# Self-Test: Reading a Binder Interface on a DUF6917 Domain Protein

The target is a DUF6917 domain-containing protein from an unclassified member of Candidatus Bathyarchaeota, and the sequence shown may be just one domain of it. The binder is a 78-residue minibinder. Every structure and every change in binding below is computed by a model; none is measured in the lab.

Target sequence: MSKSPYDTTKITPSLYGNRSPVEGKVVAILHVSFKDRGLKLIDTKSRAVLRHEIHEIMITDEKKAAPGGGADRVAAVAFFEITRGGLIVTGDAVTAAGHKIGDLVGYDENHMPNHLGIILYAPTLDEPTLAVGDKIAFRRPN

Starting binder sequence: SRLTPEEAREALLALLKRKGGPDADYAMLMVDRHFDQIEREATSPAEAEERIRAAFRILRSRFGNDPEFQRDLDRLEQ

In silico complex, binder last:
Amino acid sequence: MSKSPYDTTKITPSLYGNRSPVEGKVVAILHVSFKDRGLKLIDTKSRAVLRHEIHEIMITDEKKAAPGGGADRVAAVAFFEITRGGLIVTGDAVTAAGHKIGDLVGYDENHMPNHLGIILYAPTLDEPTLAVGDKIAFRRPN
Amino acid sequence: SRLTPEEAREALLALLKRKGGPDADYAMLMVDRHFDQIEREATSPAEAEERIRAAFRILRSRFGNDPEFQRDLDRLEQ
């Protein structure tokens, strides 16, 4: 009989390294900025996302943005489809076409089911250059 | 026959205008920009069709809790 493939009582780099990044691809680019978006970020720090779900990426330059907080200055960047599912977590570094576009700081759930607003922090609202088909990745920080 | 990009843009904007409200207004902005990009960037009829289908998938995703709107989208895409 096989046991669970993982012994959770051991702390090893291989257990941590078995968690592949969540990935997606850009399906539409928006490029719209708001001064008074009035986003309210849900209290939860993580969300499970499944392959083929479509979600939104938004960026704020407000350092106060966090779970349970809000954001008013927001750039709506893109819609993307999940290509490799998993758990995304606040603090994840998010890249587009291999370039970091921000750090995940929270979620907007006004469009359930299965459609998240994913809010990133970046030091400026200068939107990254994106194209349809670009790879999105969520990675735990170093 | 399938909708042209211009036909799809107009039909989707009309559905969103009838739906109304801030979420529909935001989606109209998305549709407008997305179809501008199709017009400027698509290199083949097949790419344009793929991007039109992406717009329908996005709207189905964003308005998943609105069955009347979902039926309207289904009618358009047939």

The target site is a sheet surface edged by loops. Its strands offer mostly nonpolar side chains, including Val27, Ile29, Val32, Ile54 and Phe79, with two acids, Glu56 and Glu81, among them. The loops add Leu30, Arg37, His111, Met112, His115 and Val132. The binder covers this surface with its helices 2 and 3. In each question, the parent is the best design so far, and a mutant replaces it only if it is predicted to bind better.

## 1. p.Asp23Glu

Q: Could p.Asp23Glu, in helix 2 of the binder, weaken the interaction with the target?

A: Yes, it likely weakens it, and by a large predicted margin, so the parent stays. In the parent, Asp23 only grazes the target's His111. The model finds no reliable placement for the mutant, so Glu23 has no contacts to compare. Glutamate keeps the negative charge but is longer, which may suit this spot less well. So light a contact does not really explain so large a drop.

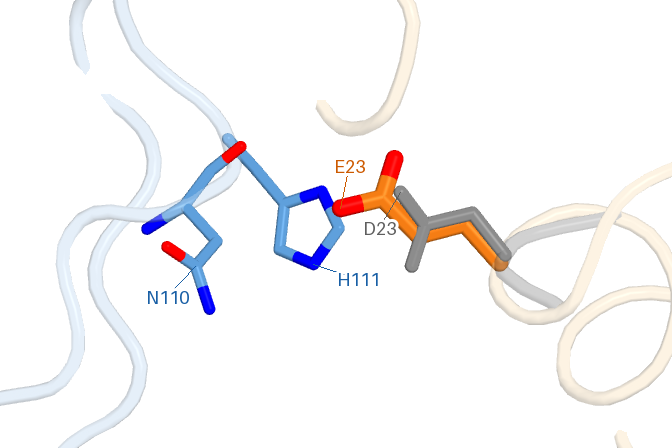
Close-up of p.Asp23Glu laid onto the parent's pose, with the old side chain gray, the new one orange, and the target's Asn110 and His111 blue. Dashes in these pictures mark polar contacts in a single prediction; a bond that most other predictions lack is treated as absent in the text.

## 2. p.Ala54Glu

Q: What is the net effect on binding when the parent is altered to give the p.Ala54Glu variant, in helix 3?

A: A net loss in predicted binding, so the parent is kept. Ala54 is a small side chain that makes slight contact with the target's Val27. The mutant has no dependable modelled pose. The likely problem is that glutamate brings both bulk and charge to a place beside a nonpolar valine.

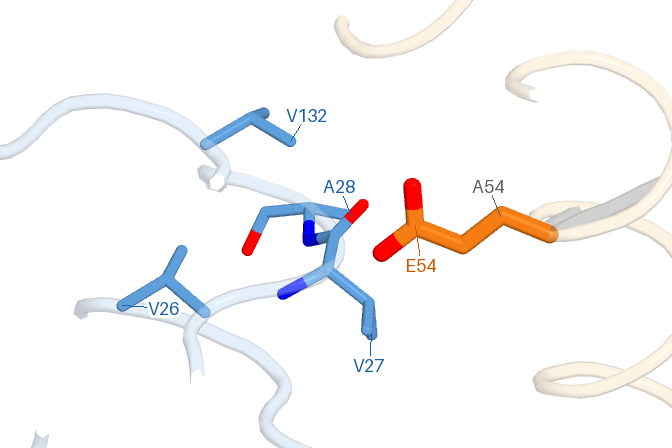
Close-up of p.Ala54Glu laid onto the parent's pose, with the target's Val26, Val27, Ala28 and Val132.

## 3. p.Arg57Ser

Q: If we introduced p.Arg57Ser in helix 3, should we expect the binder to improve?

A: No, expect a decline, and a large one by prediction; the parent is unchanged. Arg57 does two jobs: it lies against the target's Ile54 and forms a salt bridge with Glu81. Serine is short and uncharged, so it cannot form that salt bridge, which plausibly accounts for much of the loss. The mutant's own pose is too uncertain to show what replaces these contacts.

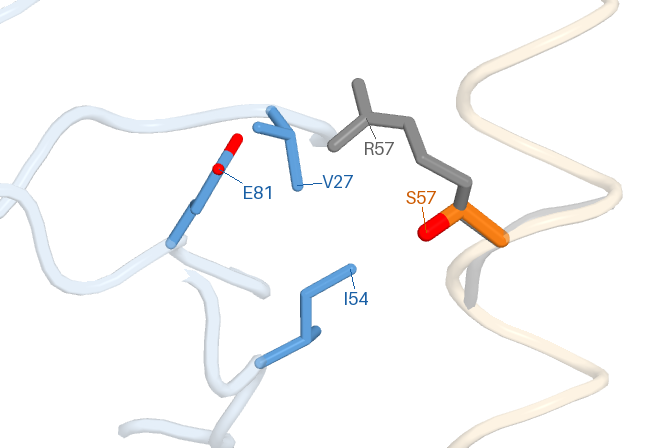
Close-up of p.Arg57Ser laid onto the parent's pose, with the target's Val27, Ile54 and Glu81.

## 4. p.Ile58Tyr

Q: I was wondering whether you might tell me if the p.Ile58Tyr change, in helix 3, makes this binder a weaker binder of the target.

A: Yes, a much weaker binder, according to the prediction, and the parent remains in place. Ile58 nestles among the target's Val27, Ile54 and Phe79, an all-nonpolar neighborhood. Tyrosine is larger and carries a hydroxyl group, so it may be too big or too polar here. The model cannot place this mutant with confidence.

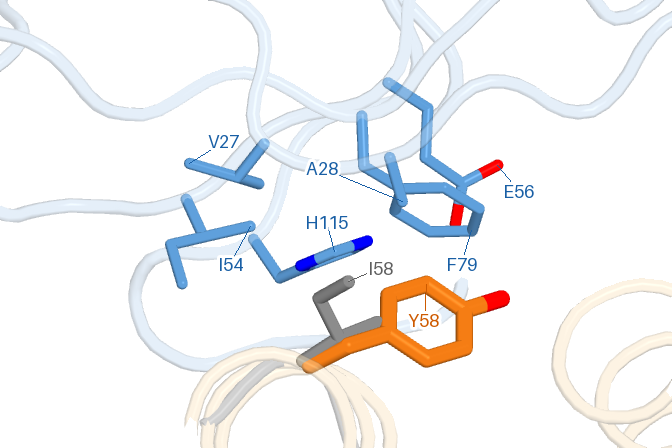
Close-up of p.Ile58Tyr laid onto the parent's pose, with the target's Val27, Ala28, Ile54, Glu56, Phe79 and His115.

## 5. p.Ile58Pro

Q: Could p.Ile58Pro, at the same helix 3 position, weaken the interaction with the target?

A: Yes, it is predicted to weaken it, and the parent carries on. The residue being lost is again the isoleucine that fills the space between Val27, Ile54 and Phe79 of the target. Proline is nonpolar, but it tends to disrupt helices, and this position is within one. That is a reasonable inference rather than something the model shows, since the mutant's pose is unsettled.

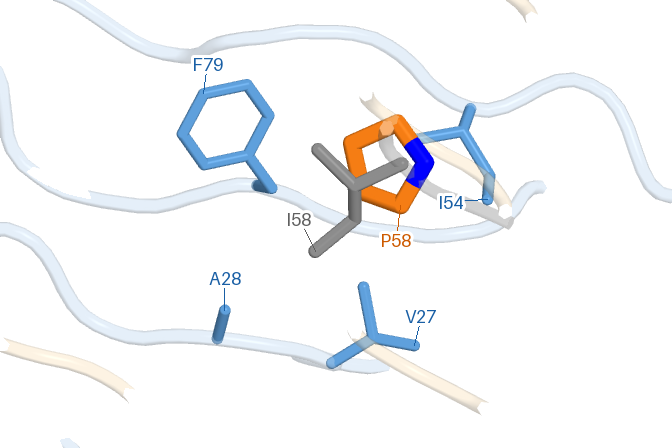
Close-up of p.Ile58Pro laid onto the parent's pose, with the target's Val27, Ala28, Ile54 and Phe79.

## 6. p.Asp23Ala

Q: What is the net effect on binding when the parent is altered to give the p.Asp23Ala variant, in helix 2?

A: A large net loss in predicted binding; the parent is retained. Alanine removes the carboxylate that sits lightly beside the target's His111. Since glutamate, which keeps the charge, also fares far worse here, negative charge alone does not seem to be enough. The slight contact leaves the size of the effect unexplained, and the mutant has no trustworthy pose to consult.

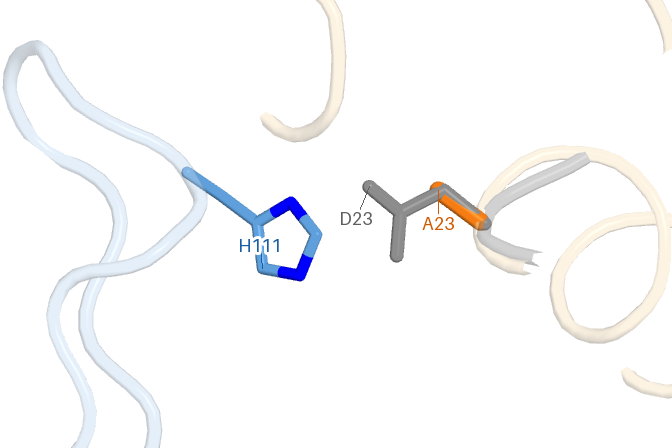
Close-up of p.Asp23Ala laid onto the parent's pose, with the target's His111.

## 7. p.Ser61Ala

Q: If we introduced p.Ser61Ala in helix 3, should we expect the binder to improve?

A: Yes, a large improvement is expected, and this mutant becomes the parent. Ser61 hydrogen-bonds to the backbone of the target's Ile54 and to His115. Ala61 gives up both bonds and rests against His115 instead. Nearby, the binder's Arg62 switches its hydrogen bond from His111 to His115, while Tyr26 gains packing with Glu56 and loses it with Ala76. Perhaps a small nonpolar side chain suits this contact better than a hydroxyl group does.

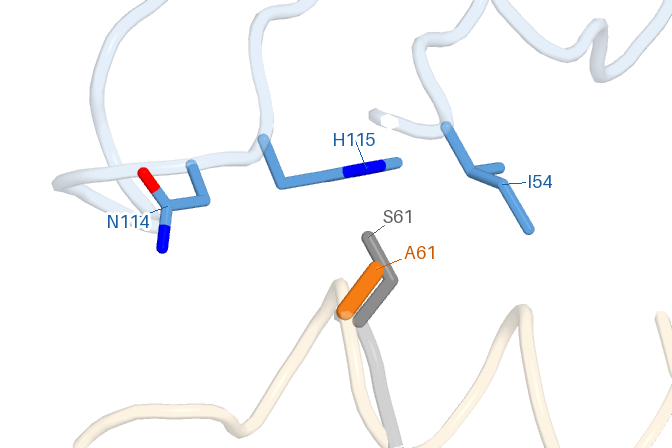
Close-up of p.Ser61Ala, with the target's Ile54, Asn114 and His115.

## 8. p.Ala48Lys with p.Arg62Met

Q: I was wondering whether you might tell me if the paired p.Ala48Lys and p.Arg62Met change, both in helix 3, makes this binder a weaker binder of the target.

A: Not weaker; stronger, in fact, by prediction, and both substitutions carry forward in the new parent. Residue 48 has no lasting contact with the target before or after. Arg62 has a salt bridge with Glu56 and contacts with His111 and His115, but it also lies near the target's Arg37, a like charge. Met62 drops the polar links and packs against Phe79 and His115. Relief from that repulsion may help, though the pair was tested together and the gain cannot be assigned to either one.

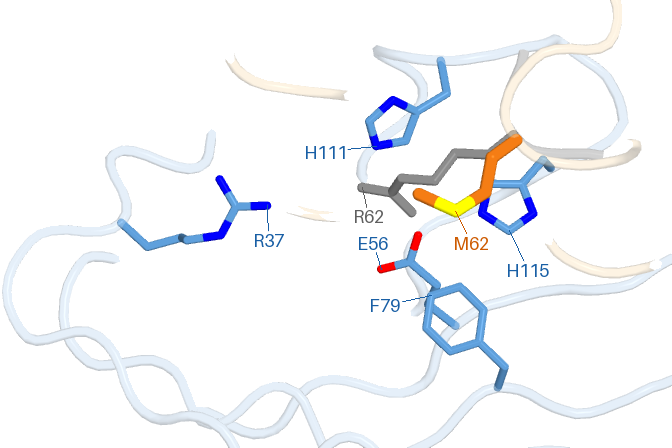
Close-up of p.Arg62Met, with the target's Arg37, Glu56, Phe79, His111 and His115.

## 9. p.Asp23His with p.Asn65Lys

Q: Could p.Asp23His in helix 2, combined with p.Asn65Lys in a binder loop, weaken the interaction with the target?

A: Yes, it likely weakens it, with a large predicted drop, and neither substitution is kept. His23 still packs against the target's His111 and even adds a hydrogen bond to it. Lys65 moves from Asn65's partner, Met112, to Pro113. The lost Met112 contact may matter, but the contacts do not clearly explain the result, nor which substitution is responsible.

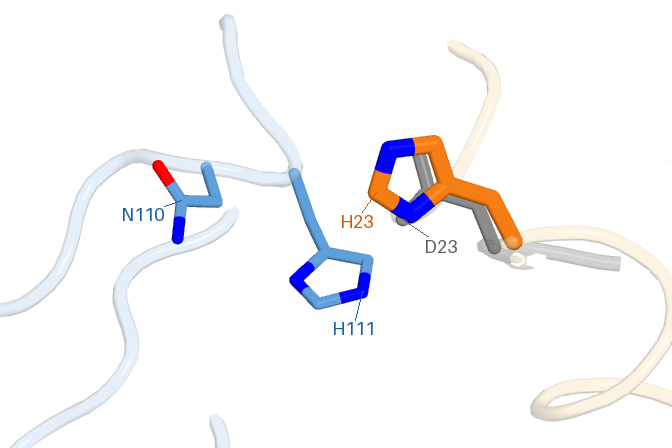
Close-up of p.Asp23His, with the target's Asn110 and His111.

## 10. p.Tyr26His

Q: What is the net effect on binding when the parent is altered to give the p.Tyr26His variant, in helix 2?

A: No net effect is predicted, and the parent stays. Tyr26 packs against the target's Leu30, Phe34, Glu56 and Ala76, and hydrogen-bonds to Glu56. His26 keeps the hydrogen bond and the contacts with Phe34 and Glu56, but gives up Leu30 and Ala76. The binder's Met30 also leaves Leu30. Both side chains are aromatic and able to hydrogen-bond, which may be why the exchange is tolerated.

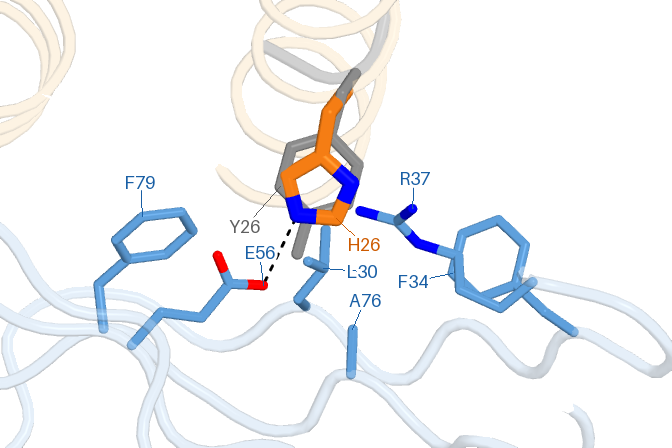
Close-up of p.Tyr26His, with the target's Leu30, Phe34, Arg37, Glu56, Ala76 and Phe79.

## 11. p.Gln37Arg

Q: If we introduced p.Gln37Arg in helix 2, should we expect the binder to improve?

A: Yes, improvement is expected, and the mutant becomes the parent. Gln37 and Arg37 of the binder both lie against the target's Ile29, so the direct contact looks the same. Elsewhere, the binder's Ala61 regains its packing on His115, while Met30 loses Leu30. These small shifts do not firmly explain the gain; the arginine's longer side chain may simply cover Ile29 better.

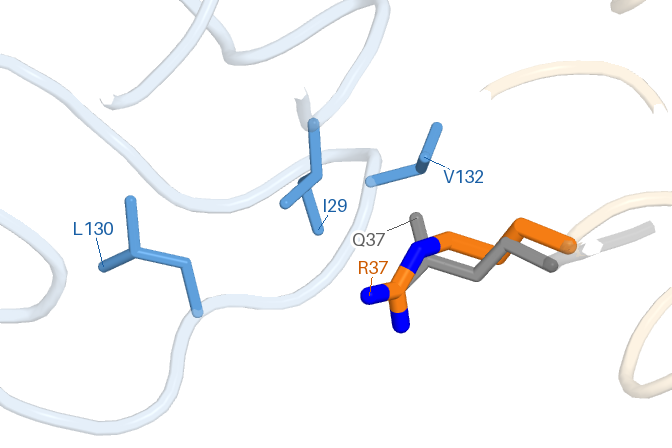
Close-up of p.Gln37Arg, with the target's Ile29, Leu130 and Val132.

## 12. p.Leu29Asn

Q: I was wondering whether you might tell me if the p.Leu29Asn change, in helix 2, makes this binder a weaker binder of the target.

A: Yes, a weaker binder, the model predicts, so the parent holds. Leu29 packs firmly on the target's Val32, whereas Asn29 makes only faint contact with Leu30 and Val32. A polar amide is probably a poor match for these nonpolar neighbors. Ala61 also loses His115; Asp23 picks up Met112 as Asn65 lets it go, and Met30 gains Leu30.

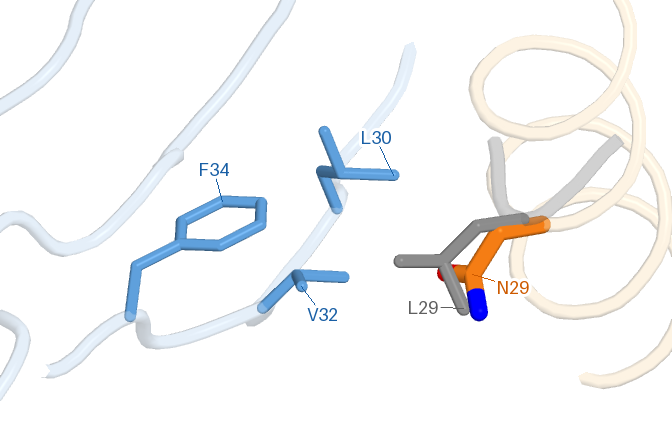
Close-up of p.Leu29Asn, with the target's Leu30, Val32 and Phe34.

## 13. p.Arg37Lys with p.Arg51Asp

Q: Could p.Arg37Lys in helix 2, together with p.Arg51Asp in helix 3, weaken the interaction with the target?

A: Yes, and the predicted weakening is large; the parent keeps both arginines. Lys37 still packs on the target's Ile29, but Asp51 loses the contact Arg51 makes with Val132. Tyr26 also loses Ala76, while Met30 gains Leu30 and Ala61 gains Ile54. The shorter, oppositely charged side chain at 51 is a plausible culprit, but the two substitutions were not separated.

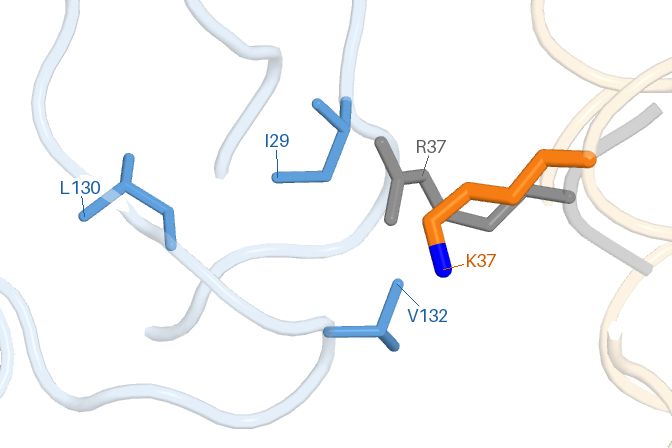
Close-up of p.Arg37Lys, with the target's Ile29, Leu130 and Val132.

## 14. p.Leu29Phe

Q: What is the net effect on binding when the parent is altered to give the p.Leu29Phe variant, in helix 2?

A: A net loss in predicted binding, leaving the parent as it was. Phe29 keeps Leu29's packing on the target's Val32, and Met30 even gains Leu30, so the contacts do not account for the decline. Phenylalanine is bulkier than leucine, and a tighter fit than this spot allows is one possible reason.

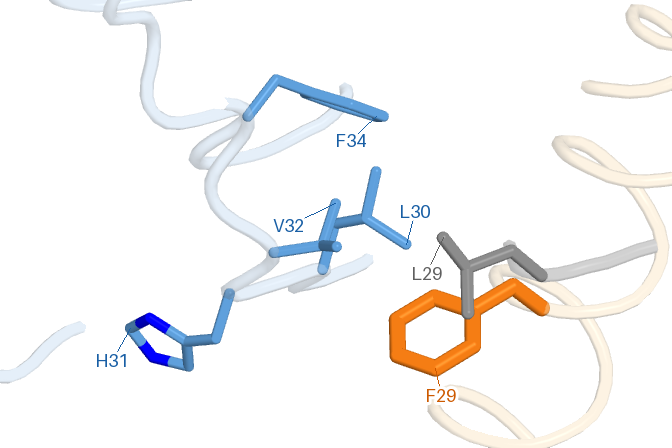
Close-up of p.Leu29Phe, with the target's Leu30, His31, Val32 and Phe34.

## 15. p.Ile58Trp

Q: If we introduced p.Ile58Trp in helix 3, should we expect the binder to improve?

A: No, expect a decline, by prediction, and the parent is not replaced. Trp58 holds on to the target's Phe79 but loses Val27 and Ile54. Around it, Tyr26 loses Leu30 and Ala76, and Asn65 loses Met112, though Leu29 gains Phe34 and Met30 gains Leu30 and Val32. The much larger ring system probably does not fit where isoleucine does.

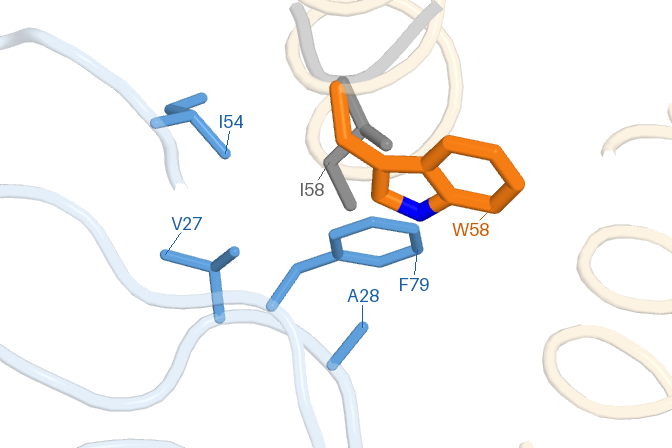
Close-up of p.Ile58Trp, with the target's Val27, Ala28, Ile54 and Phe79.

## 16. p.Arg33Gly

Q: I was wondering whether you might tell me if the p.Arg33Gly change, in helix 2, makes this binder a weaker binder of the target.

A: Yes, a weaker binder is predicted, and the parent stands. Arg33 packs on the target's Leu30 and hydrogen-bonds to the backbone of His31. Glycine has no side chain to do either, which likely explains the loss. Ala61's contact with His115 and Asn65's with Met112 disappear too.

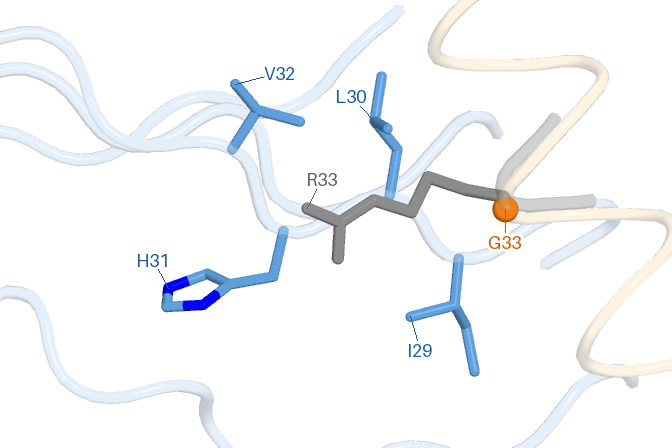
Close-up of p.Arg33Gly, with the target's Ile29, Leu30, His31 and Val32.

## The best design

The best design combines p.Ser61Ala, p.Ala48Lys, p.Arg62Met and p.Gln37Arg, and is predicted to bind far better than the starting binder.

Final binder sequence: SRLTPEEAREALLALLKRKGGPDADYAMLMVDRHFDRIEREATSPAEKEERIRAAFRILRAMFGNDPEFQRDLDRLEQ

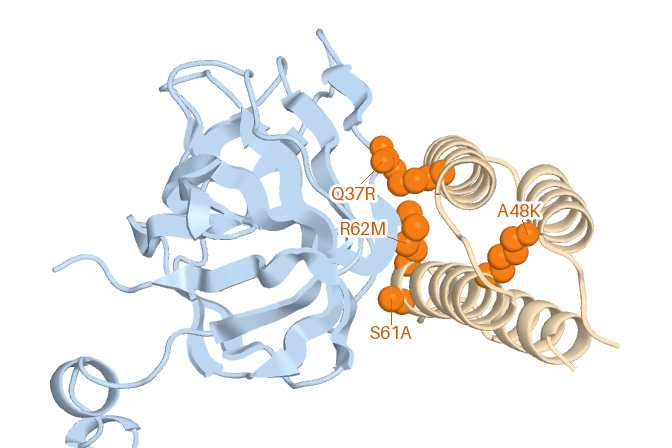
The whole final complex, with the target pale blue, the binder pale orange, and the side chains that differ from the start shown as orange spheres.

## What this target wants from a binder

The predictions favor a compact nonpolar core with well-placed arginines around it. Position 58 favors isoleucine against Val27, Ile54 and Phe79; tyrosine, tryptophan and proline all fare worse. Position 29 favors leucine on Val32, with both polar asparagine and bulkier phenylalanine losing ground. Position 61 favors small, nonpolar alanine over serine beside His115, and position 54 prefers alanine to glutamate.

Arginine looks valuable at 57, where it pairs with Glu81, and at 33, where it reaches Leu30 and the backbone of His31. At 37, arginine is favored over glutamine, though the contacts do not say why. Methionine at 62 comes with a gain, but shared with lysine at 48. Arginine at 51 touches Val132, and its replacement was tested only alongside a change at 37, so its value is likely but unproven.

Position 26 accepts tyrosine or histidine, both of which hydrogen-bond to Glu56. Aspartate at 23 is best left alone: glutamate and alanine each bring a large predicted loss, as does histidine when paired with a change at 65, for reasons the contacts do not reveal. Overall, the predictions advise against oversized or polar side chains in the nonpolar core, and against cutting back the arginines at 33 and 57.